Biochemist: The target is a DUF705 domain-containing protein from Deinococcus, possibly just one domain of it, and the binder is a 70-residue minibinder.

Target sequence: MSAFPVTAQPRPTESESLHEQAEPEQALTAVEETEPALIAHACLTPTPGQPLSVYVDVDETLLRHYGTRQIPIPAVIKQVKALYKQGAALYCWSSLGADYARQCAEVCGVAQCFVAFLPKPQLIVDDQQPKAWRRILHVHPSQCSSQTTVAEYREALKKPRSI

Starting binder sequence: SDEELERILNRMLETLARMGFIVADRVSNSDSEEEDRVGNRILEILTAMLLRLDRRLQRVQERIRRARNQ

Backbone model:
Amino acid sequence: MSAFPVTAQPRPTESESLHEQAEPEQALTAVEETEPALIAHACLTPTPGQPLSVYVDVDETLLRHYGTRQIPIPAVIKQVKALYKQGAALYCWSSLGADYARQCAEVCGVAQCFVAFLPKPQLIVDDQQPKAWRRILHVHPSQCSSQTTVAEYREALKKPRSI
Amino acid sequence: SDEELERILNRMLETLARMGFIVADRVSNSDSEEEDRVGNRILEILTAMLLRLDRRLQRVQERIRRARNQ
């Protein structure tokens, strides 16, 4: 918590998202008296308070670089807007820091779509290496389509990740 | 002079980038399949021009740098 001073950039709590891969997601709407992990798996549809978490990069994702000039990538912008309208929780991050991410998203006209702006992590303290995270999906900007929905991404997350 | 060419190329790149932003914004807000197709085609042309001019600018800047190191 101390790494996130109170500024104009609210952040999700640290207990969320970093451990989504250790065991089935804790999306609890099931009525049966079962283990929380089983309840979370049984409820893989959108659950109030647990929207799809989407992290969107800036450079070569929101913006493509042509020397010192930058042009928005429309497919990514459309995808961001569509996911926002569908209730996803979007976060914009950059290795150049949160202020840079915010400025770029503002230039692209999509800053309002993001819950927060973050630096990309340089150190992750987690009991699992990121490569071992099982409930994560990587989408290259060239694969973005505004027709791909939150529900479709949630369905894709059900598939085992290939080695 | 190479310095004048550099300034001209930078002005051209700035203009093309501004046009690219306008087109990309239009496509980003479009619900029309035809508007998307036309806009994406225009964007392909603009970004290809940006790439070519940027490469030319890099060559001019390299010449300026070499001349200063002599």

Where does the binder sit?

Structural biologist: It lies across the target's strand residues L63, Y66 and R69 to P72, loop residues G67 and T68, and helical residues P74, I77, K78, K81 and V107. All structures and outcomes here are computed, not measured by experiment.

Biochemist: In the binder, A17 on helix 1 rests against target R69, and D54 on helix 2 grazes target Y66, G67 and T68. True or false: A17Q with D54Y would boost affinity.

Structural biologist: False; predicted affinity goes down, so the start remains the running best. Q17 keeps R69 and hydrogen-bonds to the backbone of target Q70, while Y54 lies against Y66 and G67. These added contacts don't explain the loss.

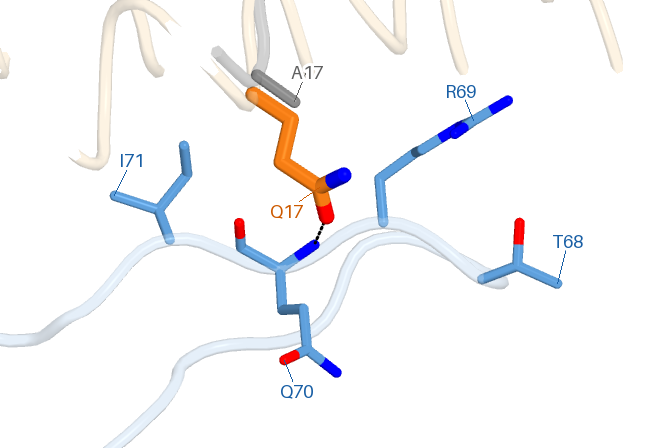
A17Q near target T68, R69, Q70 and I71, with the old side chain gray, the new one orange and target residues blue. The close-ups each come from a single predicted structure, whose polar contacts are dashed; a bond that most other predictions lack is treated as absent in the text.

Biochemist: Binder S28 on helix 1 contacts target I77, and D36 on helix 2 forms a salt bridge with target K78. Is binding gained or reduced with S28Y and D36W?

Structural biologist: Greatly reduced, in the prediction, and the binder can't be placed reliably. Two large aromatics may crowd the target's helix, but their effects can't be separated.

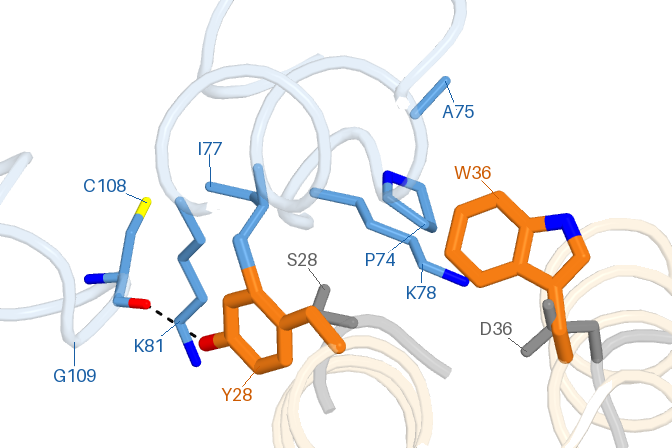
S28Y and D36W near target P74, I77, K78 and K81.

Biochemist: Binder L13 on helix 1 leans on target R69, and L50 on helix 2 on target Y66 and I71. Could you say whether L13Q with L50Y is favourable?

Structural biologist: No, it is predicted to be very unfavourable, with no dependable binding geometry. Glutamine adds polarity and tyrosine adds bulk, and either could spoil a nonpolar fit made by leucine.

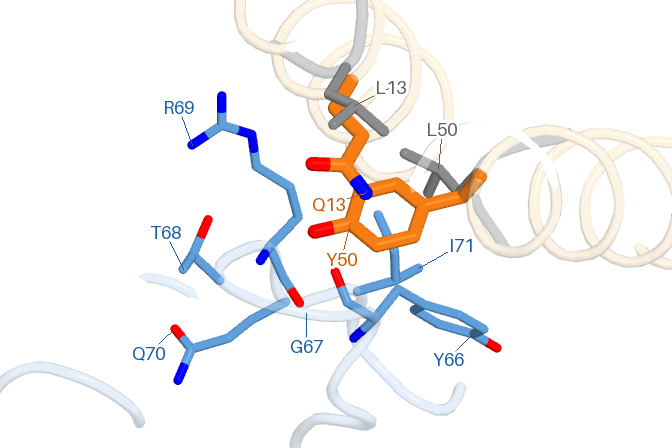
L13Q and L50Y, laid onto the earlier design's pose, near target Y66, R69 and I71.

Biochemist: On binder helix 1, A24 meets target P72 and S28 meets target I77. Does the variant with A24L and S28F weaken or strengthen the association?

Structural biologist: It sharply weakens the modelled association and leaves the binder's position uncertain. This face of the helix may sit too close to the target to take both larger side chains.

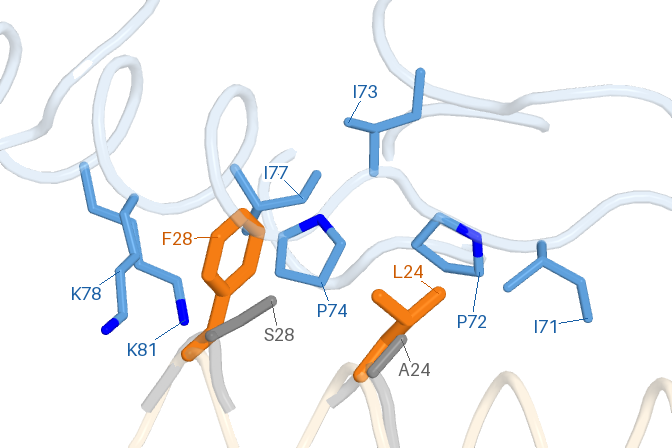
A24L and S28F, laid onto the earlier design's pose, near target P72, P74 and I77.

Biochemist: Binder T47 on helix 2 sits against target Y66, and S28 against target I77. True or false: S28W with T47Q strengthens binding.

Structural biologist: False; computed binding gets much weaker. W28 reaches target P72, I77 and C108, while Q47 stays against Y66 and hydrogen-bonds to it and to target R64. Accommodating the larger residues may cost more than those contacts return.

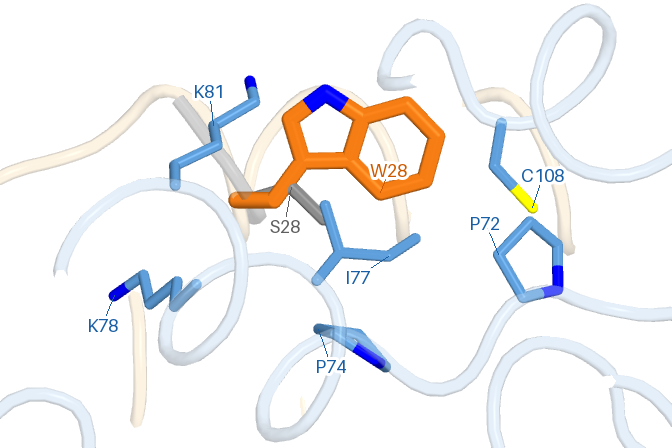
S28W near target P72, I77 and C108.

Biochemist: Rate T47V alone, replacing that same binder threonine beside target Y66.

Structural biologist: Harmful, most likely, since predicted binding falls. V47 still contacts Y66, and binder A24 picks up target P74. Valine is about the size of threonine, so removing the hydroxyl while keeping the branched shape apparently doesn't help.

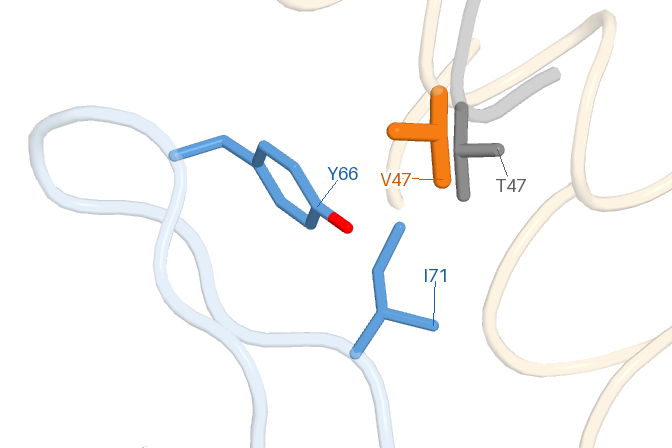
T47V near target Y66 and I71.

Biochemist: True or false: T47G, which removes the side chain lying against target Y66, would boost the binder's affinity.

Structural biologist: True, predicted affinity goes up a great deal, and this variant becomes the running best. G47 only brushes Y66. Binder L50 gains contact with target R69, and binder D54 hydrogen-bonds to target T68, though binder N10 loses its backbone hydrogen bond to R69. Glycine usually destabilizes a helix, but here the freed space may let helix 2 settle better against the target.

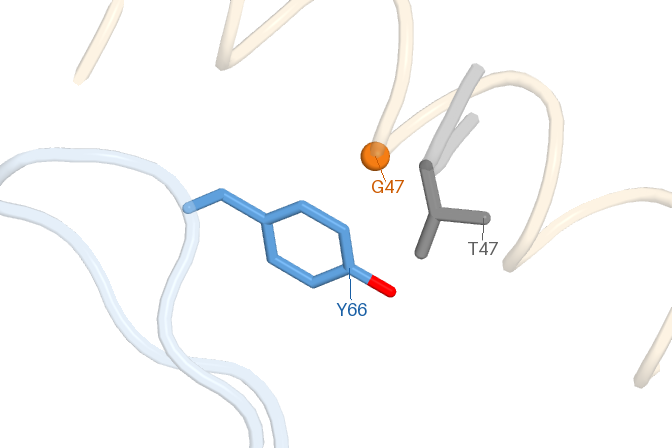
T47G beside target Y66.

Biochemist: We carry T47G forward. On binder helix 1, V27 contacts target P74 and its backbone hydrogen-bonds to target K78, while N29 hydrogen-bonds to target K81. Is binding gained or reduced with V27W and N29W?

Structural biologist: Reduced, by a large predicted margin. W27 lies on target P74 and A75, W29 lies on K81, and binder F21 gains target L63, but both hydrogen bonds disappear. The big rings probably fit poorly at this end of the helix.

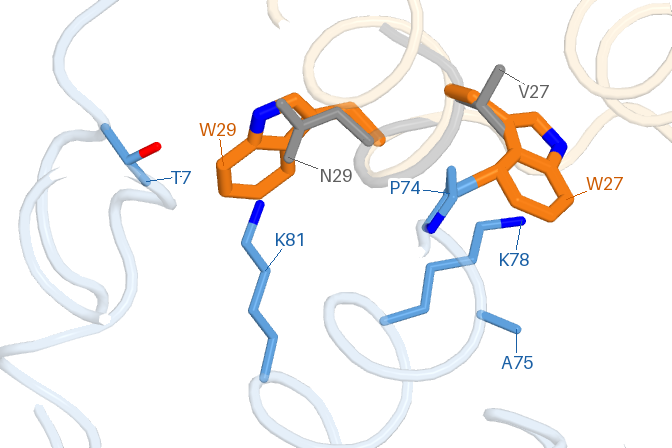
V27W and N29W near target P74, A75, K78 and K81.

Biochemist: Binder A24 rests on target P72, and its helix 1 neighbour D25 has no consistent target contact. Is A24M with D25A a favourable change?

Structural biologist: No, it is computed to be strongly unfavourable. M24 spans target P72 and P74, and A25 still has no regular partner. Both variants that enlarge position 24 fare badly, which suggests limited room, although neither isolates that replacement.

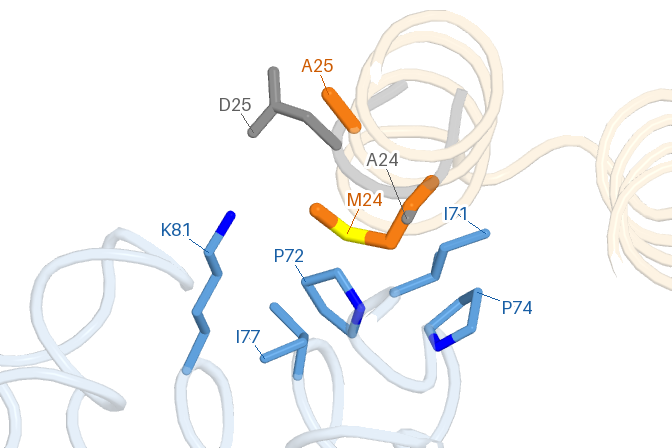
A24M and D25A near target I71, P72 and P74.

Biochemist: On binder helix 1, the N10 side chain hydrogen-bonds to target R69, and V27 engages target P74 and K78. Do N10D and V27W weaken or strengthen the association?

Structural biologist: They weaken it greatly in the model. D10 forms a salt bridge with R69, but W27 hardly reaches P74 or K78. Tryptophan at 27 appears in both this loss and an earlier one, so I suspect it, without being able to clear N10D.

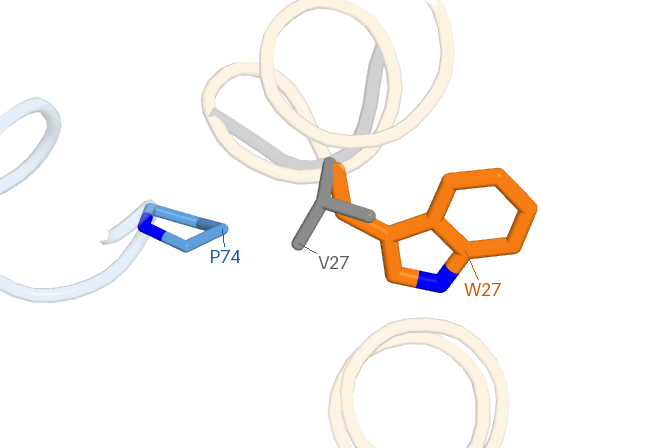
V27W beside target P74.

Biochemist: Binder N29 hydrogen-bonds to target K81, and L51 on helix 2 presses against target Y66. Rate N29V with L51F.

Structural biologist: Harmful, most likely; expected binding drops. V29 and F51 keep only glancing contact with those partners. Valine's side chain cannot hydrogen-bond, and a rigid phenylalanine ring may suit Y66 less well than leucine does. Either could contribute.

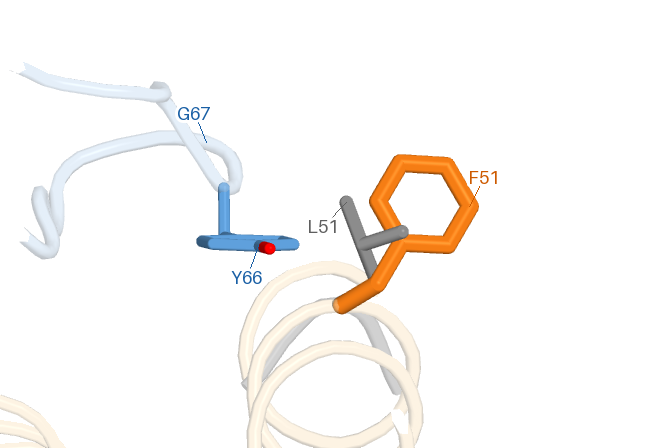
L51F near target Y66 and G67.

Biochemist: Binder V27 engages target P74 and K78, while L46 on helix 2 has no lasting target contact. True or false: V27L with L46Y strengthens binding.

Structural biologist: False; predicted binding is essentially unchanged, so neither is kept. L27 holds P74 without the backbone bond to K78, and Y46 skims target I71. Binder D36 also loses its salt bridge to K78, so these links to the lysine may be dispensable, or compensated here.

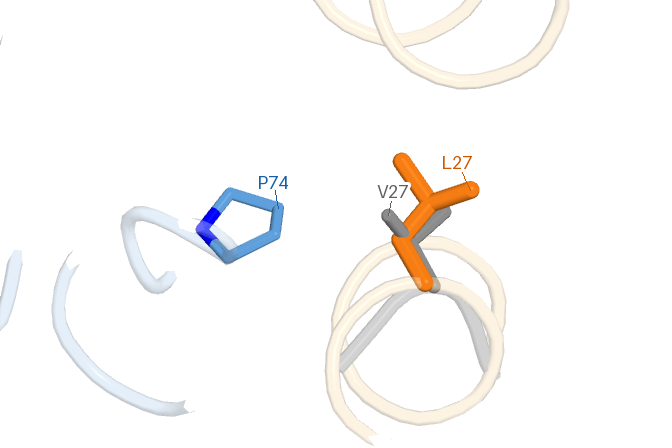
V27L beside target P74.

Biochemist: Binder N40 on helix 2 only just reaches target P74. True or false: N40E would boost affinity.

Structural biologist: False; computed affinity stays level, and the running best stands. E40 is just as marginal at P74. Proline offers no charge for glutamate to pair with, which may be why so little changes.

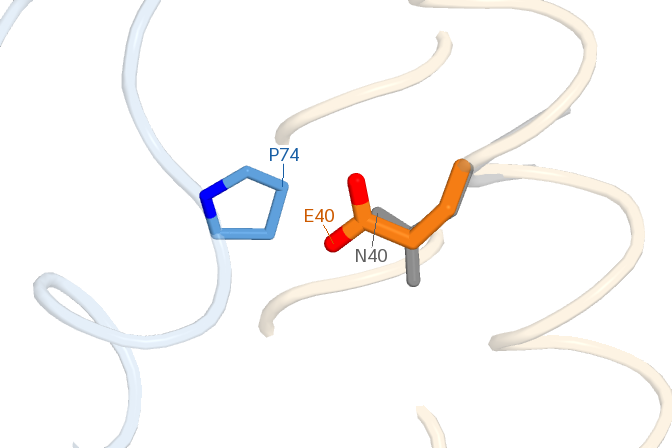
N40E beside target P74.

Biochemist: Binder G20 on helix 1 lightly touches target I71. Is binding gained or reduced with G20R?

Structural biologist: Severely reduced, the prediction says, and no trustworthy arrangement of the complex emerges. This is a single replacement, so the loss belongs to position 20. Glycine probably permits a close approach that the long, charged arginine prevents.

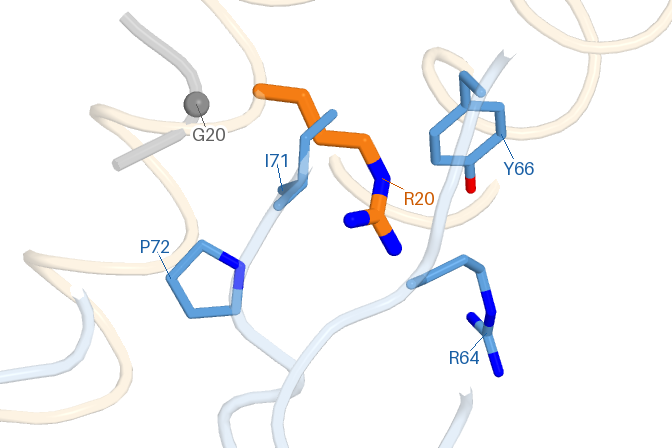
G20R near target R64, Y66, I71 and P72.

Biochemist: On binder helix 1, E14 grazes target R69, and L16 has no persistent target contact. Could you say whether E14D with L16I is favourable?

Structural biologist: Yes, it is predicted to be favourable, and both join T47G in the running best. D14 forms a salt bridge with R69, while I16 stays out of regular contact. Binder N10 regains its backbone bond to R69, binder F21 adds target L63, and binder D54 settles against target T68. The shorter acid may place its charge better, though I16 could contribute indirectly.

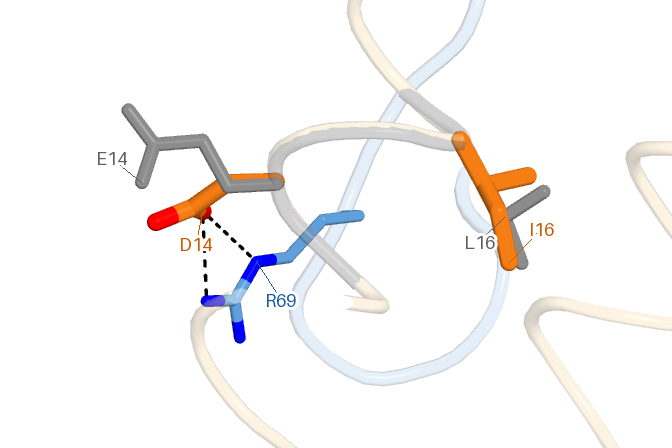
E14D and L16I with target R69.

Biochemist: In this running best, binder S28 contacts target I77 and hydrogen-bonds to target K81, while R56 on helix 2 has no stable target partner. Do S28V and R56E weaken or strengthen the association?

Structural biologist: They do neither in the model, and aren't kept. V28 touches target P74, I77 and K81, and E56 remains unengaged. Hydrogen bonds to K81 from binder positions 28 and 29 go, as does one from the backbone of binder S30 to target K78. Added nonpolar contact may offset those losses.

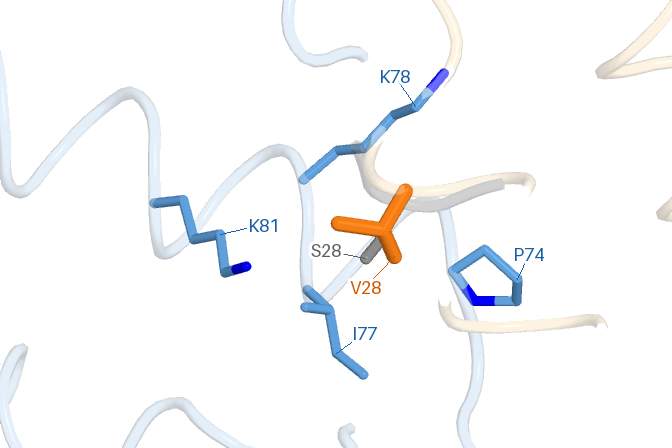
S28V near target P74, I77, K78 and K81.

Biochemist: Binder N10 now hydrogen-bonds to target R69 through both backbone and side chain. True or false: N10E strengthens binding.

Structural biologist: False; expected binding is essentially unchanged, so N10 stays. E10 keeps the backbone bond and makes a salt bridge with R69. With binder D14 already paired to that arginine, another acid may add little.

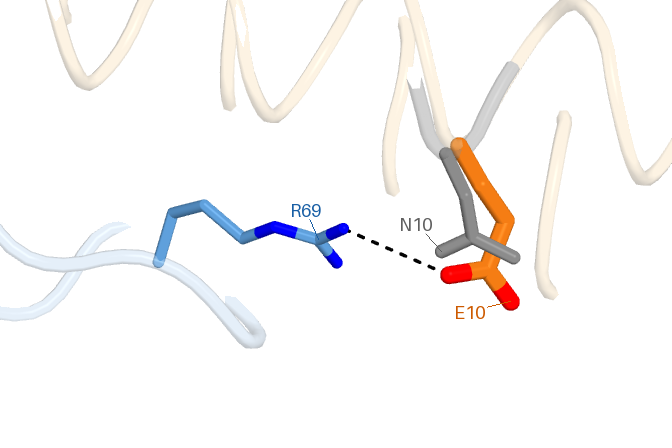
N10E beside target R69.

Biochemist: Binder N10 bonds to target R69, and S28 engages target I77 and K81. Rate N10Q with S28F.

Structural biologist: Harmful, most likely, going by the prediction. Q10 preserves both kinds of bond to R69. F28 lies against target I77, K78 and K81 but gives up serine's hydrogen bond. That points toward the aromatic ring, as earlier variants at 28 do, though it is never tested alone.

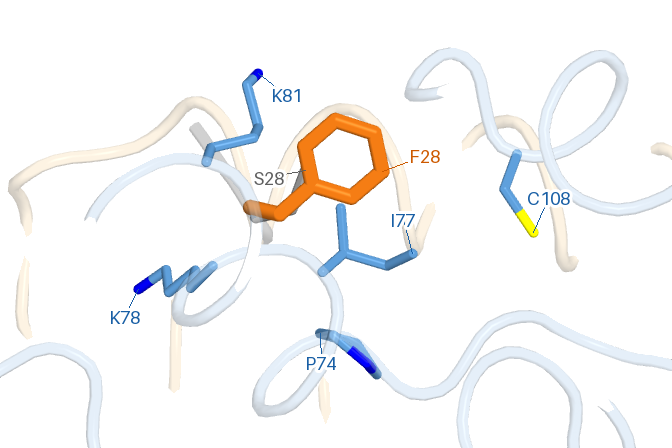
S28F near target I77, K78 and K81.

Biochemist: Binder D54 sits against the target's loop at G67 and T68, hydrogen-bonding to the backbone and side chain of T68, and binder N10 still bonds to target R69. True or false: N10D with D54R would boost affinity.

Structural biologist: False; predicted affinity goes down. D10 keeps the backbone bond and forms a salt bridge with R69, but R54 loses T68 and merely brushes G67. Losing the loop contacts is the likelier cause, since arginine cannot accept hydrogen bonds as aspartate does.

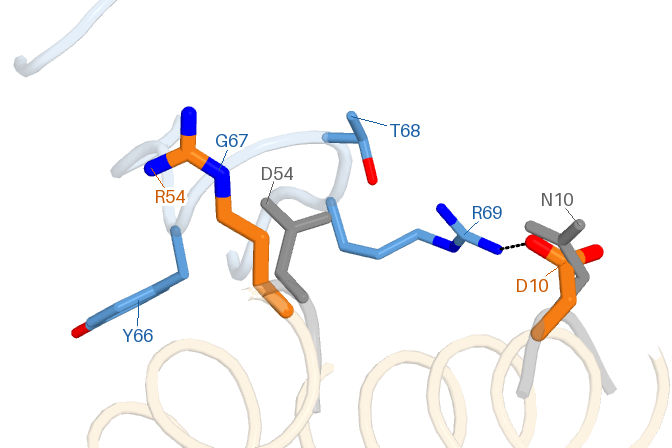
N10D and D54R near target G67, T68 and R69.

Biochemist: Which design is best overall?

Structural biologist: The one carrying T47G, E14D and L16I. It is predicted to bind far better than the start, and its interface is modelled with confidence.

Its sequence: SDEELERILNRMLDTIARMGFIVADRVSNSDSEEEDRVGNRILEILGAMLLRLDRRLQRVQERIRRARNQ

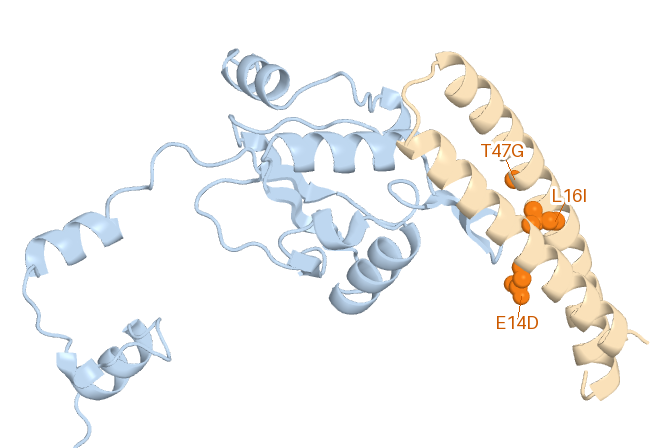
The whole final complex, with the target pale blue, the binder pale orange and the side chains that differ from the start as orange spheres.

Biochemist: What does this target want from a binder?

Structural biologist: The predictions favour a close nonpolar fit edged by short polar side chains. Binder F21 covers target L63, P72 and V107. Binder V27 and L43 meet target P74, and binder L50 and L51 meet target Y66. Around target R69, the binder's L13, A17 and L50 supply packing, N10 hydrogen bonds and D14 a negative charge. Binder D54 accepts hydrogen bonds from target T68, while the binder's S28, N29, S30 and D36 engage target K78 and K81, through links that seem more negotiable.

Above all, the predictions favour leaving room, with glycine at binder positions 47 and 20 and probably alanine at 24. They disfavour variants with aromatics at 28, tryptophan at 27, or tyrosine or arginine at 54, although that evidence comes from paired replacements. Avoid adding bulk simply to make more contacts, because the largest predicted gain here comes from taking a side chain away.